# Replacing side chains on a minibinder against FlgN

The binder covered a largely helical surface of FlgN, a flagellar protein from Paenibacillus. Two stretches of the target chain met there, presenting phenylalanine, methionine, isoleucine and leucine side chains among polar and acidic neighbors.

Target sequence: MTTPVSEIIDILKQQADLYDTMLGLEKEKTPAIIRNDMNELNAITAKERKWTIEAQRLEQERLRLTAGIVVQNGLSRVRAGVLSNLIKVVTDAKEKQELTELHHRLRETLQELKLVNENNKQMMEMSLDFIRFSLDLLVEDPNENVVYQHPLNRTAPGPGMGIFNKRY

Starting 77-residue binder: MPSLRTRSRALSRVRARVIRRLARGDSVVRRRFAERFPRMAAALDAYADADDDDERAESYLRAIERARPEEVRGRSR

The predicted pose of the binder on its target:
């Protein structure tokens, strides 16, 4: 028998798997940034954009499913969107245990994803700053044979800041 | 038009050329670098006593590639 909580558990499992995938992609970016491998960086970023859209869809579905639970359990809509508050009102022991384990898993994965993403963003900005400095220095020297490069692509955006919010 | 891989290699060579000039003690490059990246310039002092220019250049390259942005640009972030 499917319950509203069991549907939420299924969504959370999908989110956890998706964020693990995104964490792997974000970790792949670090060596690509160091190597200045723009082709690999563009490919990774395109995959991240695709998964970010799916992450947003899953979160909206989770929030929709929790709306029906809110009225019956005295939670406000805002408080029920925070997973730790939803866990408090779940009475089935198996469902409560699964939610608690998923909450822990999601929190750890998203915290690490945020840290790796911020580090990669800062490393990319630093790499671009140094390249600009280097090009300016070599172009100003008439004895340097520097082929003009097209401006680097804008720093590819990481996952949206919404996936780092404290609902987990 | 050059491929993305070819452009990435060209940018890496530009960076390497500047780092080699730093390692050789080019006074213009050292002054410009210290003005733009004062914290990184100070950090590279730890490698200034390398045995030769090529070894020093390699140490500088590794240090720059592994530097945190706050070590390079200061607090503007």
């Amino acid at each position: 028998m499917t319950t509203p909580v069991s549907e939420i558990i299924d969504i959370l499992k999908q989110q956890a798997d998706l964020y693990d995938t995104m964490l792997g992609l974000e970790k792949e970016k670090t060596p690509a940034i160091i190597r200045n491998d723009m082709n690999e960086l563009n490919a990774i970023t395109a995959k991240e954009r695709k998964w970010t859209i799916e992450a947003q869809r899953l979160e909206q579905e989770r929030l929709r499913l929790t709306a029906g639970i809110v009225v019956q359990n005295g939670l406000s809509r805002v408080r029920a969107g925070v997973l730790s508050n939803l866990i408090k009102v779940v009475t089935d022991a198996k469902e409560k245990q699964e939610l608690t384990e998923l909450h822990h898993r999601l929190r750890e994965t998203l915290q690490e994803l945020k840290l790796v993403n911020e580090n990669n963003k800062q490393m990319m900005e630093m790499s671009l700053d140094f390249i600009r400095f280097s090009l300016d220095l070599l172009v100003e020297d008439p004895n340097e044979n520097v082929v003009y490069q097209h401006p680097l692509n804008r720093t590819a955006p990481g996952p949206g800041m919404g996936i780092f919010n404290k609902r987990y | 038009m050059p491929s993305l891989r070819t452009r990435s290699r060209a940018l890496s060579r530009v960076r390497a050329r500047v780092i080699r000039r730093l390692a050789r003690g080019d006074s213009v490059v050292r002054r410009r670098f210290a003005e733009r990246f004062p914290r990184m310039a100070a950090a590279l002092d730890a490698y200034a006593d390398a045995d030769d220019d090529d070894e020093r250049a390699e140490s500088y390259l590794r240090a720059i590639e592994r530097a945190r942005p706050e070590e390079v640009r200061g607090r503007s972030r």

All structures here were computed, and every effect on binding is a prediction rather than a measurement. Each candidate was made from, and compared with, the best design so far, called the parent sequence.

## R32V

Replacing R32 in binder helix 2 with valine lowered predicted affinity. The arginine had rested against target F133 and formed a salt bridge with target E140. Short, nonpolar valine may have been a poor match for this partly polar site, but the candidate could not be placed reliably, leaving its contacts unknown.

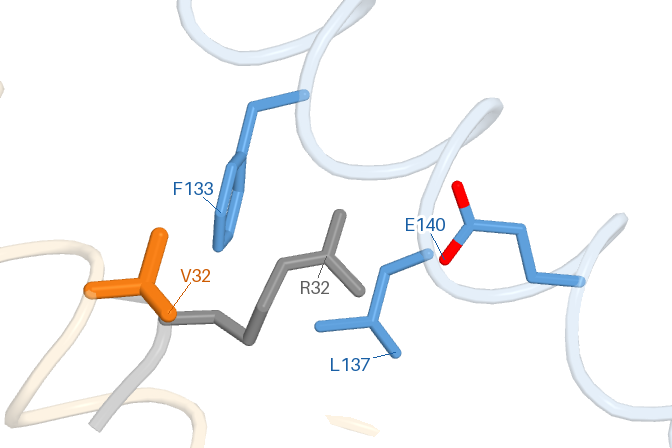
R32V is overlaid on the parent's pose near target F133, L137 and E140, with the old side chain gray, the new one orange and target residues blue. In every panel, a dashed line is a polar contact in that particular model; some don't hold up in repeat predictions, and the text doesn't count them.

## M1P

M1P, at the binder's amino terminus, was expected to enhance affinity. Neither methionine nor proline made a lasting contact with FlgN, so the contacts did not explain the gain. This candidate became the parent sequence.

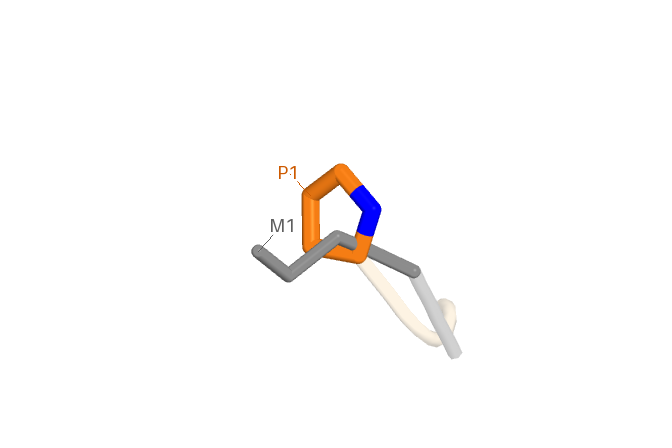
M1P is shown with the parent overlaid on the new pose and no target residue near enough to draw.

## E65V+P69I+R73S

Predicted affinity was lower with E65V+P69I+R73S in binder helix 4. V65 kept the glutamate's contact with target I34, while position 69 moved from target Q122 to I34 and M123. Serine lost both the arginine's packing against target M126 and its salt bridge with D129. Binder V72 also left target M126 for N119, and binder V18 gained target F130. The losses around M126 and D129 may have outweighed the new packing, though no single replacement could be blamed.

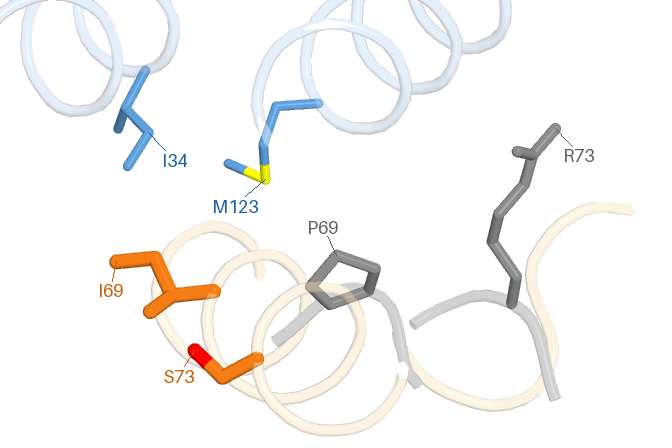
P69I and R73S are shown near target I34 and M123, with the parent overlaid on the new pose.

## R17N

In binder helix 1, R17N was expected to reduce affinity. Arginine had lain along target L138 and paired its charge with target E144. Asparagine is shorter, neutral and less favorable in a helix, any of which might have mattered; the model gave no dependable binding arrangement to inspect.

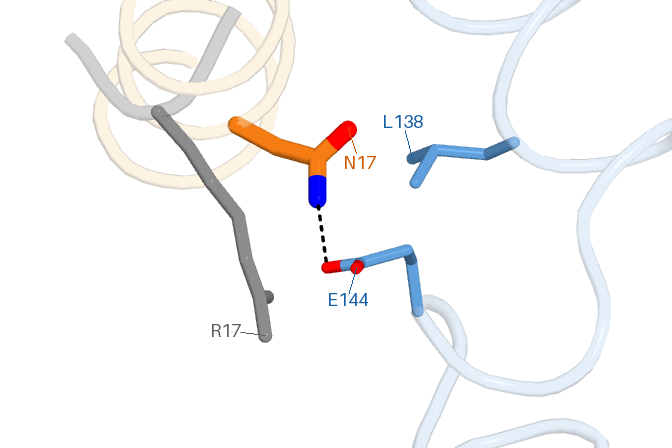
R17N is shown beside target L138 and E144.

## R7E+S12N+R39V

Together, R7E+S12N+R39V raised predicted affinity. In binder helix 1, R7 had lacked a steady partner, whereas E7 lay against target M38, as binder L11 now did too. S12 had only grazed target R35 and N36, but N12 formed hydrogen bonds with the R35 backbone and with N36. Position 39, in helix 3, had no steady contact before or after.

The longer asparagine plausibly reached polar groups that serine could not, although its contribution was not isolated. All three replacements entered the parent sequence.

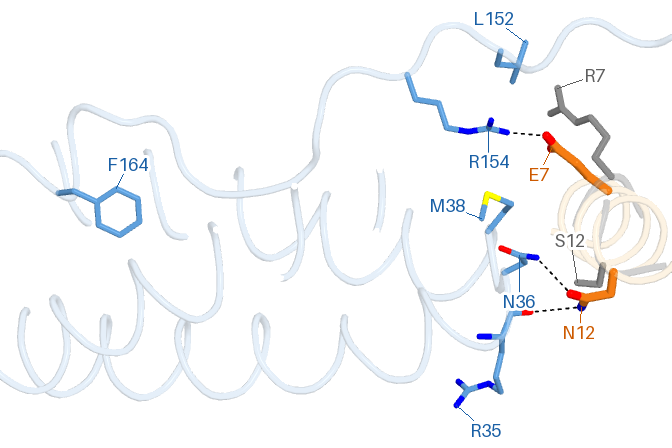
R7E and S12N are shown with target R35, N36, M38, L152, R154 and F164.

## E7A+L11W+R17K

The helix 1 combination E7A+L11W+R17K gave much lower predicted affinity. In the parent sequence, E7 had touched target M38, L11 had sat against target M38 and I131, and R17 had met target L138. The candidate had no reliable placement. Bulky tryptophan may have crowded the leucine's site, but the other replacements could also have contributed.

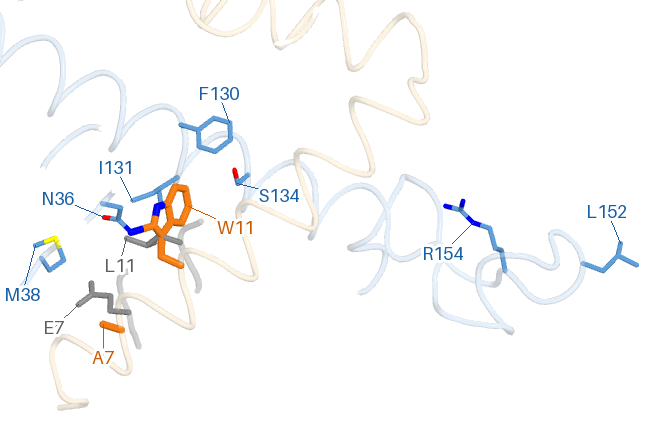
L11W and E7A are shown amid target residues including N36, M38, F130 and I131.

## R68M

With R68M in binder helix 4, predicted affinity was higher. Arginine had touched and hydrogen-bonded to target N119; methionine instead settled against target I34, M123 and M126. A flexible, nonpolar chain probably suited this hydrophobic cluster better than a charged one.

Elsewhere, binder R5, L11 and M40 gained contacts with target N39, N36 and M126, respectively. Binder V14 and I19 lost target L138 and F130, and binder R21 lost its salt bridge with target E144. R68M was carried forward.

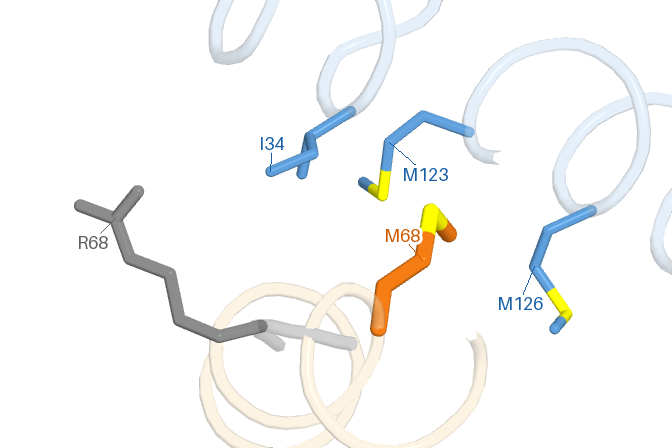
R68M is shown with target I34, M123 and M126, with the parent overlaid on the new pose.

## R15E+M68I+V72Y

R15E+M68I+V72Y was expected to reduce affinity sharply. In binder helix 1, R15 had hydrogen-bonded to the backbone of target I34 and rested on F130. Glutamate kept F130 and added I131, but bonded to target N36 instead. In helix 4, I68 retained target M123 and M126 but lost I34, while Y72 exchanged target M123 for packing and a hydrogen bond with E125.

The binder shifted, and its L4 lost target M38, N39 and N42. Giving up both links to I34 may have unseated it, though the replacements were not separated.

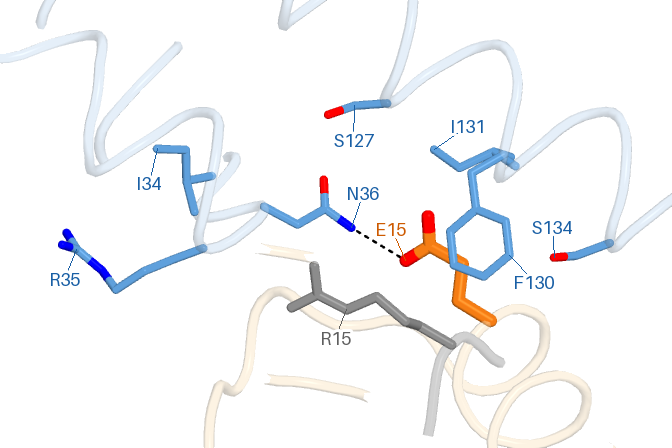
R15E is shown among target residues including I34, N36, F130 and I131.

## E35R

The charge reversal E35R in binder helix 2 left predicted affinity about the same. Neither side chain engaged the target steadily, which probably explained the tolerance. The parent sequence kept E35.

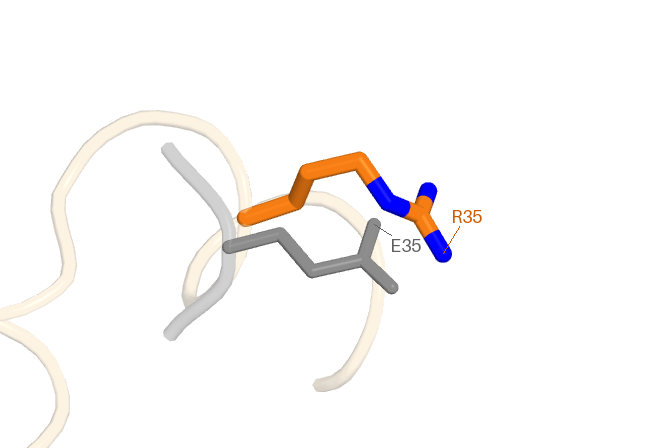
E35R is shown with no target residue close enough to draw.

## E7L

E7L in binder helix 1 was expected to make little difference to affinity. Glutamate touched target P151 in this parent sequence, while leucine leaned on target M38. One contact apparently substituted for the other, and the replacement was not kept.

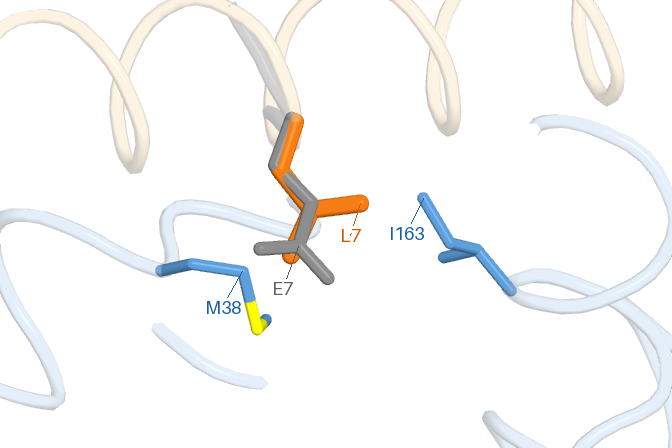
E7L is shown near target M38 and I163, with the parent overlaid on the new pose.

## E7V

With E7V, predicted affinity was essentially unchanged. Valine gave up target P151 and only brushed M38, suggesting that neither contact from this position mattered much. The parent sequence retained E7.

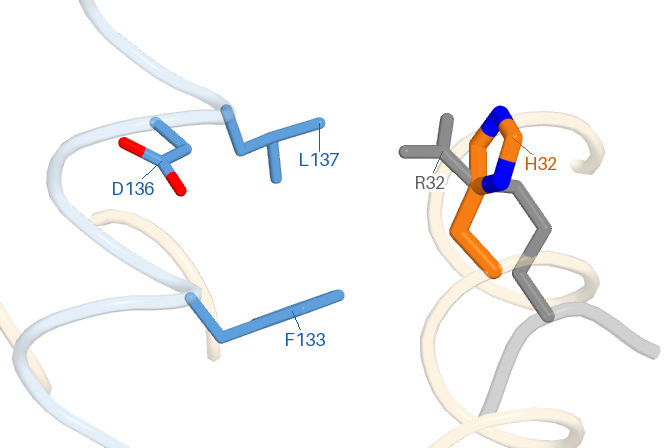
E7V is shown with target M38, Y148, Q149, H150 and P151.

## R32H

R32H in binder helix 2 roughly preserved predicted affinity. Arginine had lain against target F133 and L137; histidine kept only F133, and binder M68 lost target M123. A flat, polar ring may have been an adequate stand-in for arginine against F133. The parent sequence stayed as it was.

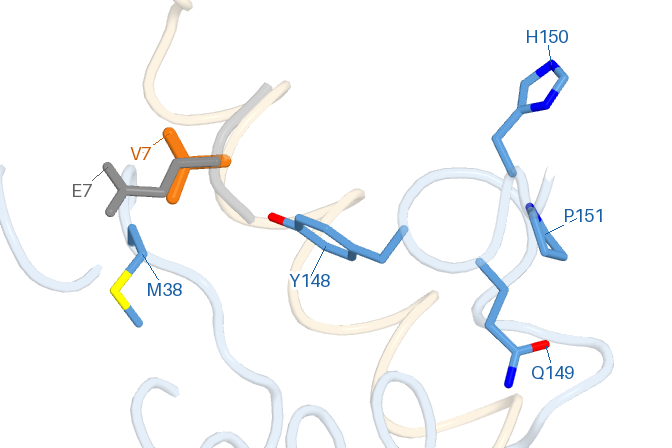
R32H is shown beside target F133, D136 and L137.

## L4N+S8V+M68V

For L4N+S8V+M68V, predicted affinity was lower. In binder helix 1, asparagine lost the leucine's packing against target M38, N39 and N42. V8 touched target M38 but lacked the hydroxyl group of serine, which had hydrogen-bonded to the N36 and M38 backbone. In helix 4, the shorter V68 reached target I34 but no longer M123 or M126.

Binder R5, E7 and L11 also lost contacts, while V14 and R21 regained target L138 and E144. The losses probably dominated, but their individual costs remained unknown.

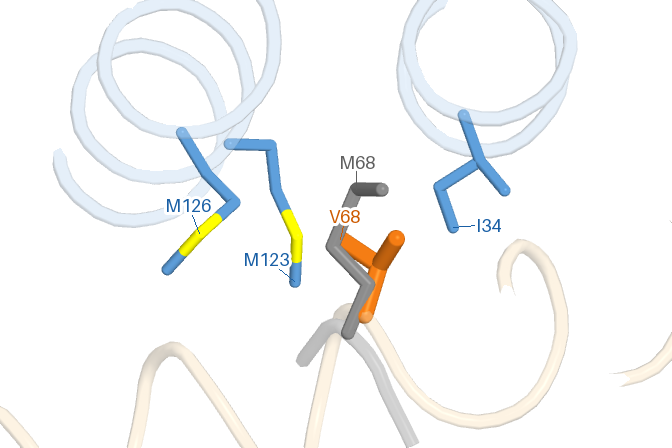
M68V is shown with target I34, M123 and M126.

## R32F

R32F was expected to reduce affinity greatly. Phenylalanine lost the arginine's contacts with target F133 and L137 and found no lasting partner. The binder moved, and its M68 lost target M126. Since histidine was tolerated and valine was not, this position seemed to need some polarity, with a ring alone being insufficient.

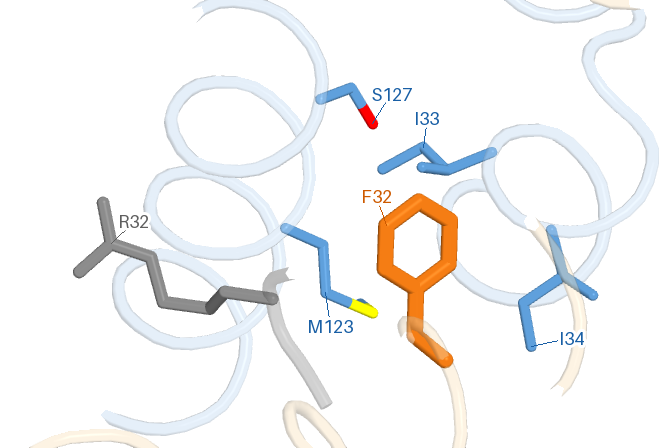
R32F is shown near target I33, I34, M123 and S127, with the parent overlaid on the new pose.

## V29I

V29I in binder helix 2 had little effect on predicted affinity. Both side chains rested against target L137, so the extra carbon apparently added nothing useful. V29 was retained.

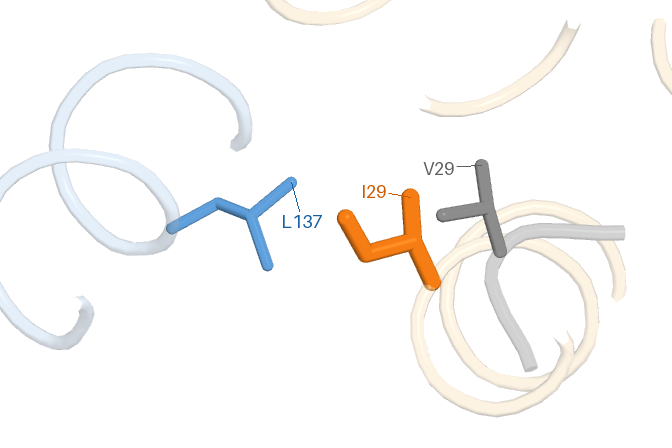
V29I is shown beside target L137.

## M1P+R7E+S12N+R39V+R68M

The best design carried these five replacements, and its predicted affinity was far higher than that of the starting binder.

Final sequence: PPSLRTESRALNRVRARVIRRLARGDSVVRRRFAERFPVMAAALDAYADADDDDERAESYLRAIERAMPEEVRGRSR

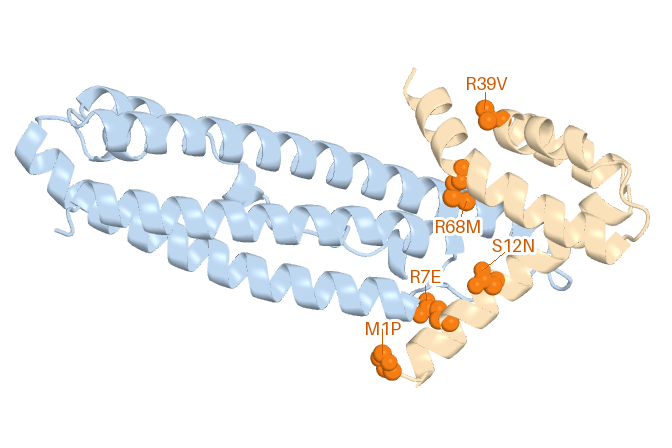
The final complex is shown with the target pale blue, the binder pale orange and side chains that differ from the start as orange spheres.

The predictions favored a binder that covered FlgN's hydrophobic surface with nonpolar side chains: F33 and F37 on target F130 and F133, L4 and L11 on target M38, and a long, flexible M68 across target I34, M123 and M126. Polar contacts bordered this packing, with binder S8, N12 and R15 hydrogen-bonding to the target backbone between I34 and M38, and binder R36 and R75 pairing with target D129.

They also favored arginine or histidine over valine or phenylalanine at binder position 32, and arginine over asparagine at 17, while positions 7, 29 and 35 tolerated the single replacements tried. With less certainty, because these changes came in combinations, they argued against tryptophan at 11, an acid at 15, beta-branched residues at 68, and giving up L4 or S8.